Side-chain changes in a nanobody against FliW

A protein surface that mixes charged groups, exposed backbone and hydrophobic side chains poses a chemical problem: a binder must cover the greasy parts without stranding polar groups away from water. The target here was such a protein, the flagellar assembly factor FliW from Syntrophus aciditrophicus. Every verdict on binding is a prediction drawn from a computed structure, with nothing measured.

Target sequence: MKISTTRFGMIEISESDIILMRRGILGFEESKKYALLYQDVKNPFLWFQSLDDGATAFVVIDPFLLQPYYQPELNDDTLEKLEIDNPEDVALMVIVSIRSNPVLLTANLRAPIVINAAKKKACQVVLEDSRFPIRYDILKNREFLLGGHCYEISATAP

Starting nanobody: EVQLLESGGGEVQPGGSLRLSCAASGFTFSSAYMSWYRQAPGKQREWVSTITVDGNTRYAESVKGRFTISRDNAKNTLYLQMSSLRAEDTAVYYCAAIQRIGGLLRRKTYWGQGTLVTVKP

Predicted complex (target, then binder):
């Protein structure tokens, strides 16, 4: 599959690498097909690129790199919708928001994207537990994050 | 087969110290994030501390400043130095190894069998 994207130009994605959203990202529900783009193995931030709209992409991160105890409870509806048969097939990522002046990188730990890695199906799930922050400050904990294989996080970007 | 074997638990008086060890085998120790968890009687298992492959550390607020996590990659051993122990630190302490698997941010967690720490009132 080939698609023109705003950020990466023309990209080619194998059918086996397409992730199907069963419950779309809030505000972007028309985008159902996505690919997870790895630009640099040292960079913990990944792009979750829409294959339905080349201008739509999200910066995402593995929440374990932010909170090593991050274990949200998944309800039965989510498990059924994603056809999760084996807990080891579950992968999690969270959307990162970037603000400038001042620079603030935040992760939404209350609304993870839950992925069945075996079947390539995903949902965004809004957790009911208010102890999960919506705006987790990434830069306050960057030494832990950098020790996890990323040495070049800038306070001014991705 | 992965094995994690904790030791060093026991009884101590309040304000005392213990050092827990976790001997690891069956995986590449230097490539895993290592953690300590604990479970008090009648409570859910709770996170205590994590150390990354590069040695960076995080602690639960309840133990910060009193507990120190460390690792010796040459001996495949994880440590937890506990000091200023309190009655609420009484629990079974578990070693955990966390490795990434696959390309979609999947992880596998391996657990030890636990070692009991009792802080006498």

Each candidate was made from the best design so far, called the parent. Numbering is sequential along each chain rather than by an antibody scheme, and residues are the nanobody's unless assigned to FliW.

Candidate 1 carried G to R at position 103, L to P at 105 and R to Y at 107, all in CDR3, and its predicted affinity rose. Where glycine had no steady contact, R103 touched FliW E152 and hydrogen-bonded through its backbone to FliW Y38. P105 exchanged FliW L46 for M93 and gained a backbone bond with FliW L92. Y107 replaced a salt bridge to FliW D62 with a hydrogen bond and packing, while staying against FliW F64. Proline may have stiffened the loop, though credit could not be divided. This became the parent.

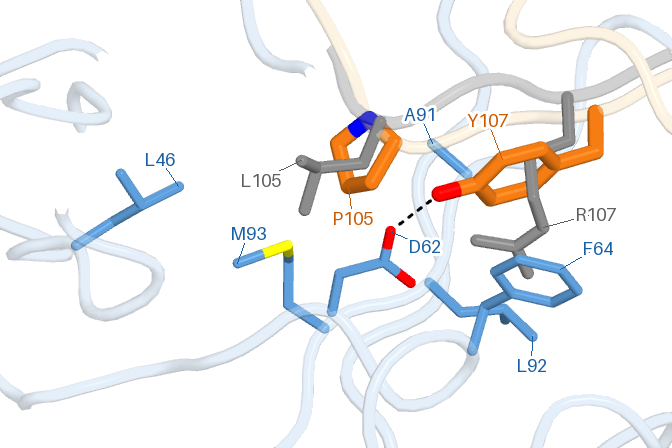
L to P at 105 and R to Y at 107 near FliW D62, F64 and M93, with old side chains gray, new ones orange and target residues blue. The close-ups each come from a single predicted structure, whose polar contacts are dashed; a bond that most other predictions lack is treated as absent in the text.

For candidate 2, T to V at position 50, R to L at 58 and P to Y at 105, the computed call was far worse. In CDR2, leucine could not keep arginine's hydrogen bond to the backbone of FliW L66, and V50 lost FliW F144. Y105 reached FliW P44, L46 and I61 but gave up the bond with FliW L92. The added packing apparently did not repay these losses.

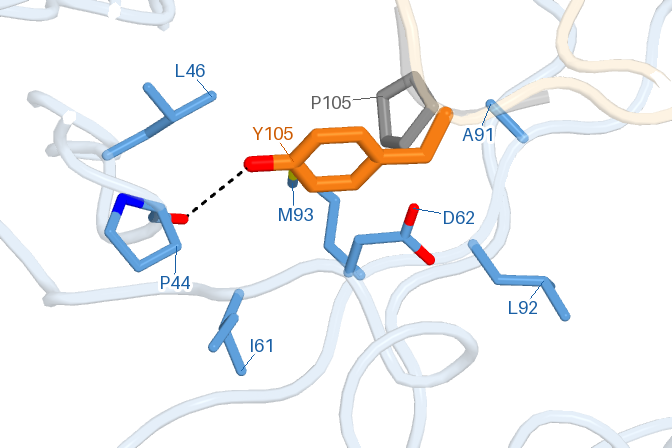
P to Y at 105 among FliW P44, L46, D62 and M93.

According to the prediction, candidate 3, with Y to E at position 33, I to M at 98 and R to Y at 103, bound far worse than the parent. No reliable complex emerged. Y33 in CDR1 and I98 in CDR3 had both rested on FliW F64, so a charge beside that ring may have been costly.

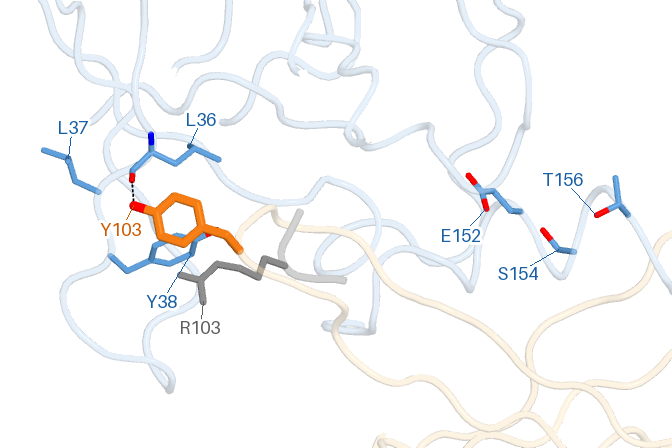
R to Y at 103 near FliW Y38 and E152.

With R to E at position 58 and P to G at 105, candidate 4 was expected to bind more poorly. The nanobody shifted, the bonds to FliW L66, L92 and Y38 disappeared, and G105 only grazed FliW D62. Glutamate cannot donate a hydrogen bond to a backbone carbonyl, which plausibly contributed.

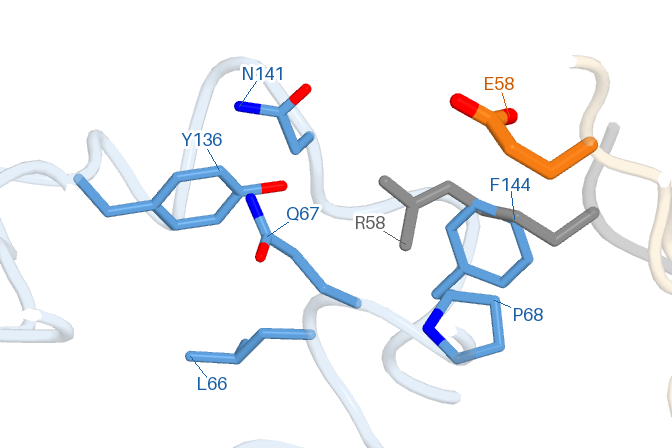
R to E at 58 near FliW L66 and F144.

When candidate 5 carried D to N at position 54, R to Q at 58 and P to G at 105, predicted affinity held steady. Glutamine, a hydrogen-bond donor, kept the link to FliW L66, while N54 gained bonds to FliW G147 and Y151. These gains may have offset the lost proline contacts. The parent stayed.

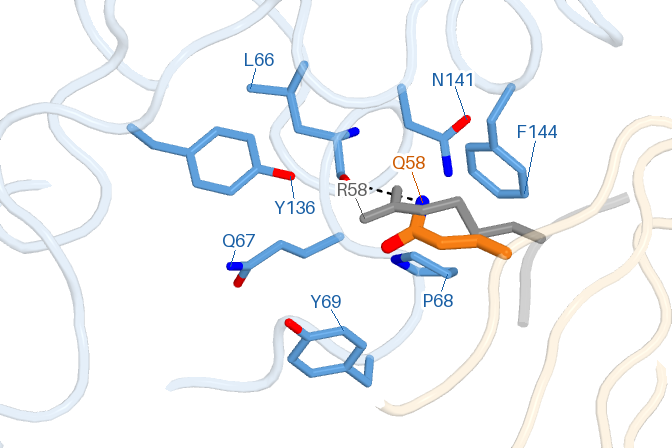
R to Q at 58 beside FliW L66, P68 and F144.

Candidate 6, R to Q at position 100 and Y to R at 107, drew a prediction of worse binding. Position 100 lost its contact with FliW Y151. R107 restored the salt bridge to FliW D62 but lacked tyrosine's packing there, so pairing charges did not guarantee a gain.

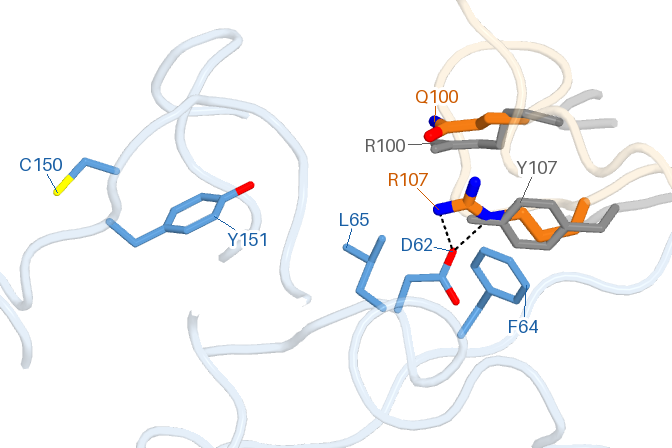
Y to R at 107 and R to Q at 100 near FliW D62, F64 and Y151.

As modelled, candidate 7, with R to H at position 58 and G to N at 102, bound far worse. Its placement was too uncertain to read contacts from. Histidine may have been too short to reach FliW L66, or CDR3 may have needed glycine's flexibility.

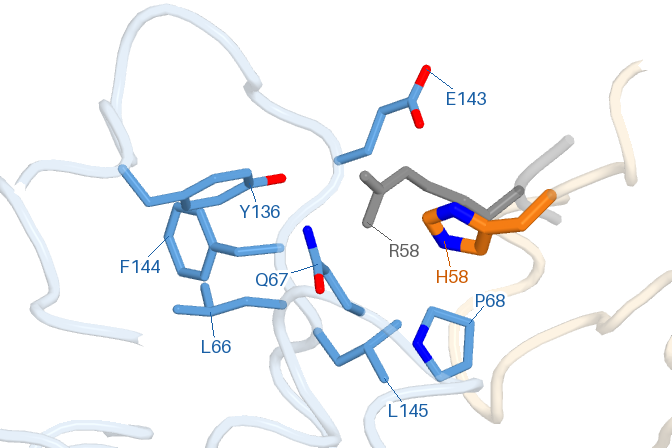
R to H at 58 near FliW L66, P68 and F144.

Given P to G at position 105 and Y to F at 107, candidate 8 was expected to bind far more poorly, and it found no dependable docking. The changes removed both the proline ring that had met FliW M93 and the hydroxyl suited to bonding with FliW D62.

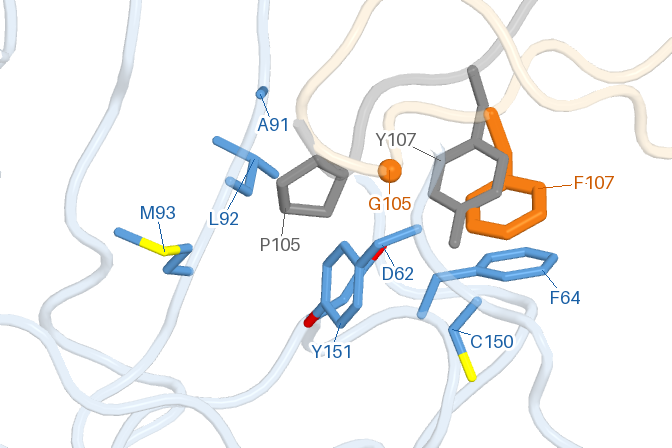
P to G at 105 and Y to F at 107 near FliW D62, F64 and M93.

Candidate 9 carried N to Q at position 56, R to H at 103 and P to I at 105, and its predicted affinity fell sharply. The old residues had touched FliW G147, Y38 and M93, respectively, but without a trustworthy new structure the cause remained open.

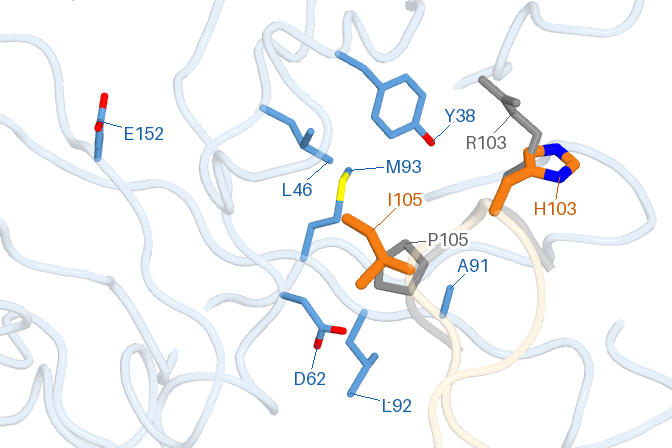
P to I at 105 and R to H at 103 near FliW Y38, M93 and E152.

For candidate 10, R to Q at position 58 and R to K at 100, the computed call was better. Q58 lay against FliW P68 and F144, here without the bond to FliW L66, and K100 lost touch with FliW Y151. These contacts did not explain the gain. Both changes passed into the new parent.

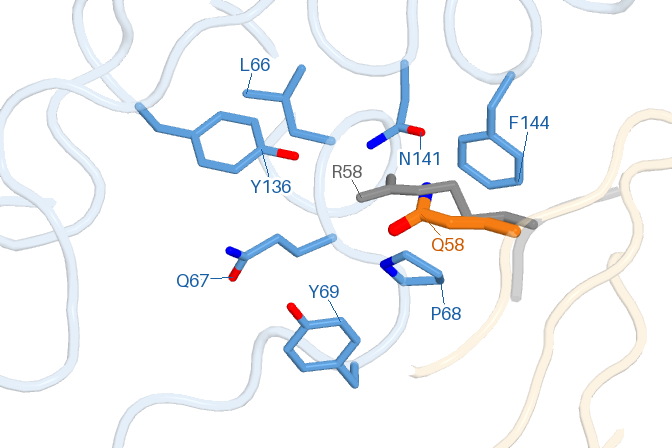
R to Q at 58 among FliW L66, P68, N141 and F144.

According to the prediction, candidate 11, with T to F at position 52, N to G at 56 and Q to R at 99, bound worse. F52 added contact with FliW P68, but T50, Q58 and position 56 all lost FliW F144, suggesting that the large ring displaced its neighbors. Position 99 had no steady partner before or after.

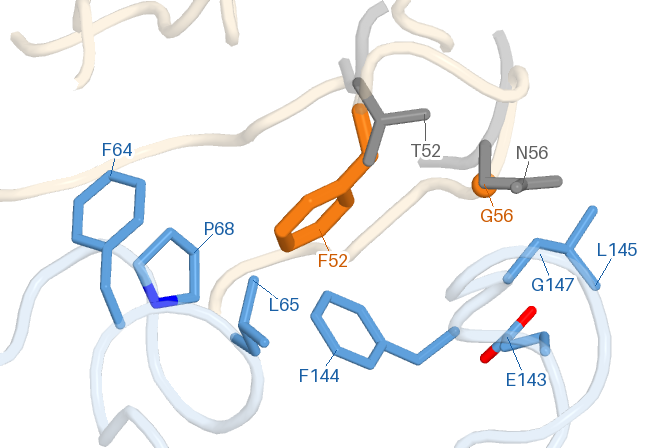
N to G at 56 and T to F at 52 near FliW P68, E143 and F144.

With D to N at position 54, P to G at 105 and Y to R at 107, candidate 12 was expected to bind far more poorly. N54 again bonded to FliW G147, but CDR3 lost hydrogen bonds to FliW D62, E88 and L92. The gain in CDR2 apparently could not cover so broad a loss.

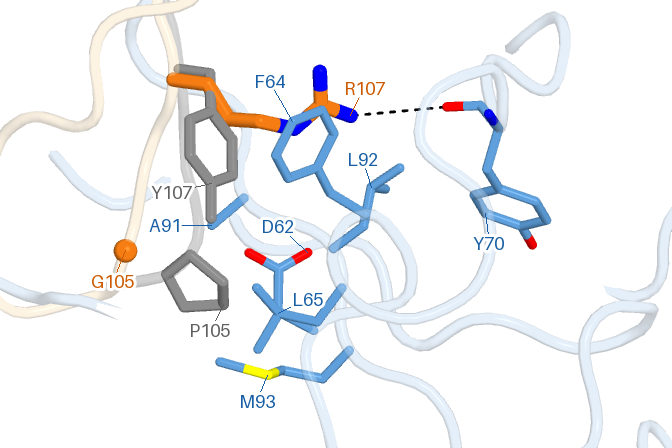
Y to R at 107 and P to G at 105 near FliW D62, Y70 and L92.

When candidate 13 carried N to Y at position 56, Q to I at 58 and Y to M at 107, modelled affinity dropped steeply. Y56 and I58 still touched FliW F144, although T50 no longer did. M107 kept FliW F64 but lost FliW D62, perhaps because methionine offers a carboxylate no hydrogen bond.

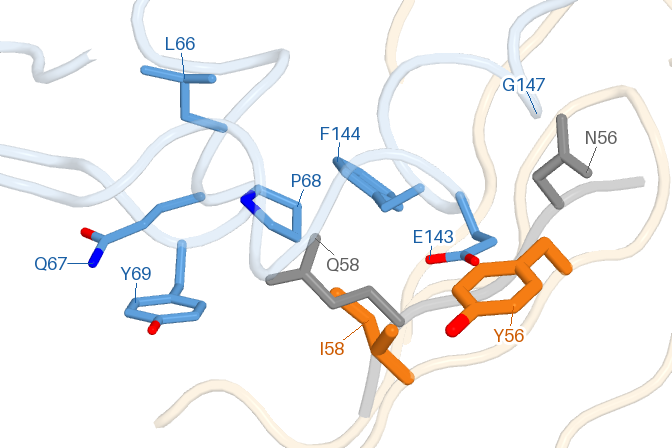
Q to I at 58 and N to Y at 56 near FliW P68, E143 and F144.

Candidate 14, S to D at position 31, T to F at 52 and K to R at 100, drew a prediction of worse binding. D31 made no steady contact, and R100 only brushed FliW D62. F52 reached FliW G148, but T50 again lost FliW F144, consistent with crowding.

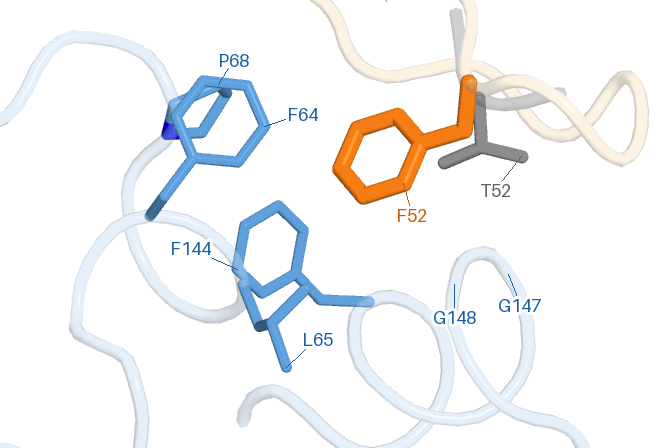
T to F at 52 near FliW F144 and G148.

As modelled, candidate 15, with V to L at position 53, Q to E at 58 and Y to F at 107, bound far worse and could not be placed with confidence. V53 had made no steady contact, so suspicion fell on the new charge near FliW P68 and the missing hydroxyl near FliW D62.

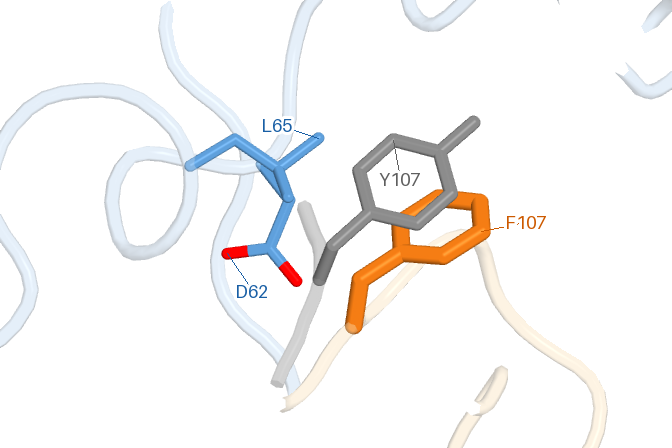
Y to F at 107 near FliW D62 and L65, with the old binder laid onto the new pose.

Given T to F at position 52 and Q to E at 58, candidate 17's pair of changes offers a comparison below; candidate 16 instead had T to L at position 52, N to G at 56 and I to L at 98, and its predicted binding was probably poorer. L52 spread over FliW F144, G147 and G148, and L98 kept FliW F64. G56 gave up most of asparagine's packing, a possible cost.

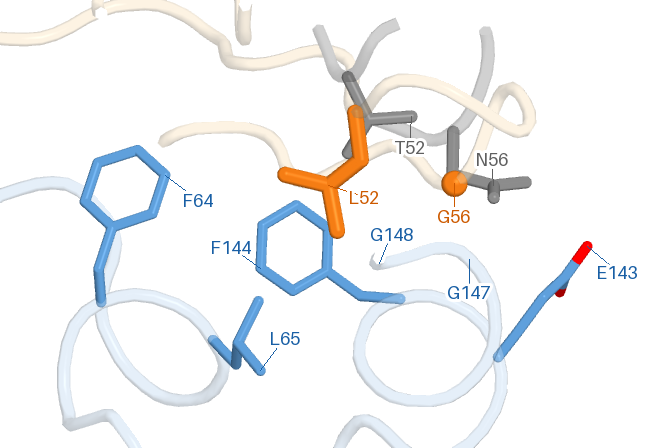
T to L at 52 and N to G at 56 near FliW F144, G147 and G148.

Candidate 17 carried T to F at position 52 and Q to E at 58, and its predicted affinity fell sharply. Both positions left FliW F144, and the nanobody settled elsewhere, with F52 against FliW K2, M10 and E12. These new contacts more likely signalled a poor fit at the original site than a useful alternative.

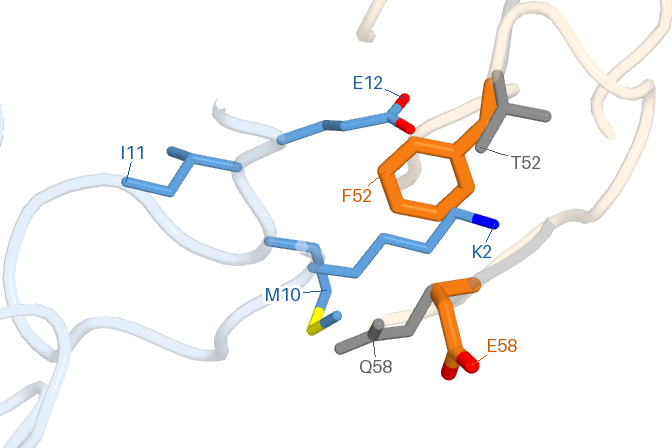
Q to E at 58 and T to F at 52 near FliW K2, M10 and E12, with the old binder laid onto the new pose.

For candidate 18, I to N at position 98 and Y to R at 107, the computed call was about the same. Both residues still met FliW F64, and R107 formed a salt bridge with FliW D62. New contacts from Y33 to FliW L65 and from framework Y37 to FliW P68 may have balanced the lost tyrosine packing. The parent was kept.

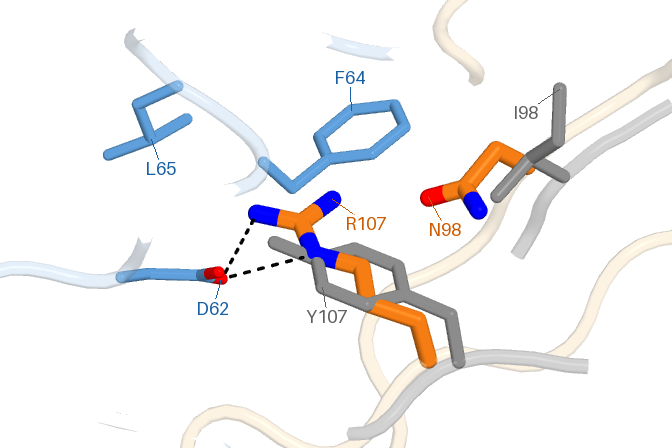
Y to R at 107 and I to N at 98 near FliW D62, F64 and L65.

According to the prediction, candidate 19, with N to S at position 56 and L to I at 104, bound slightly better. S56 traded packing on FliW F144 and G147 for a hydrogen bond to the backbone of FliW E143. I104 kept FliW A117 and K120 and added FliW L36 and I115, suggesting that its branching suited this hydrophobic patch. Losing the bond from P105 to FliW L92 and the salt bridge from R106 to FliW D89 may have limited the gain. Both changes were kept.

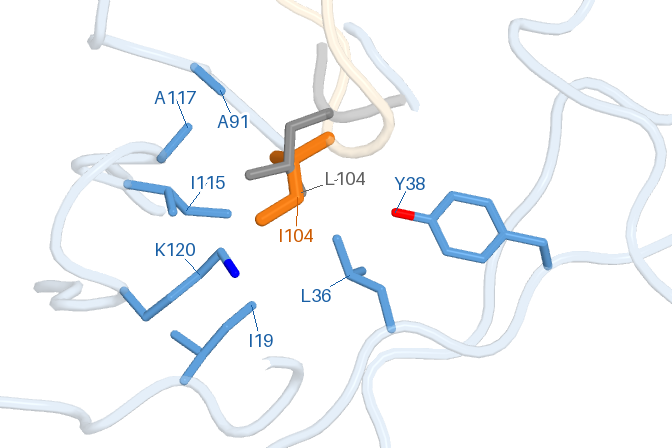
L to I at 104 among FliW L36, I115, A117 and K120.

Candidate 19 was the best overall, with a confidently modelled interface and far better predicted binding than the start. It combined S56, Q58, K100, R103, I104, P105 and Y107.

Final nanobody: EVQLLESGGGEVQPGGSLRLSCAASGFTFSSAYMSWYRQAPGKQREWVSTITVDGSTQYAESVKGRFTISRDNAKNTLYLQMSSLRAEDTAVYYCAAIQKIGRIPRYKTYWGQGTLVTVKP

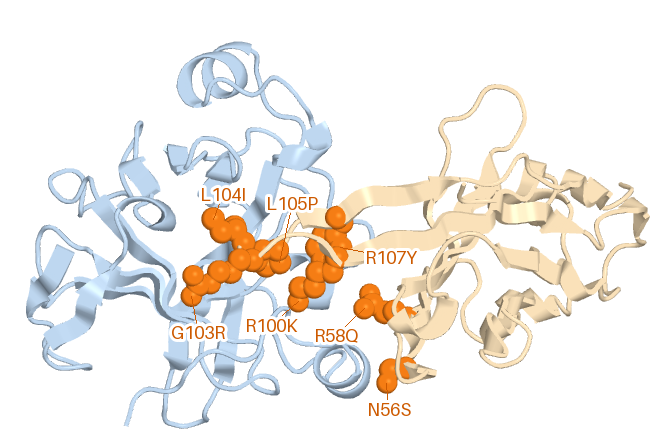
The final complex, with FliW pale blue, the nanobody pale orange and side chains that differ from the start as orange spheres.

In CDR3, the predictions favored a branched hydrophobe at 104 against FliW L36 and I115, proline at 105 against FliW M93, and a residue at 107 able both to cover FliW F64 and to bond with FliW D62. Tyrosine did this, while arginine kept pace in only one combination. Around them, R103 and K108 paired with FliW D17 and E88, R106 held the backbone of FliW E88, and Y33 and I98 shared FliW F64.

Around FliW P68 and F144, the predictions favored framework W47, compact threonines at 50 and 52, serine at 56 and glutamine at 58, whose bond to FliW L66 was present in the final model. They argued against glutamate or hydrophobic residues at 58, bulk at 52, glycine at 56, most replacements of P105, and side chains at 107 that cannot donate a hydrogen bond. Because the changes came in groups, each preference remained an inference.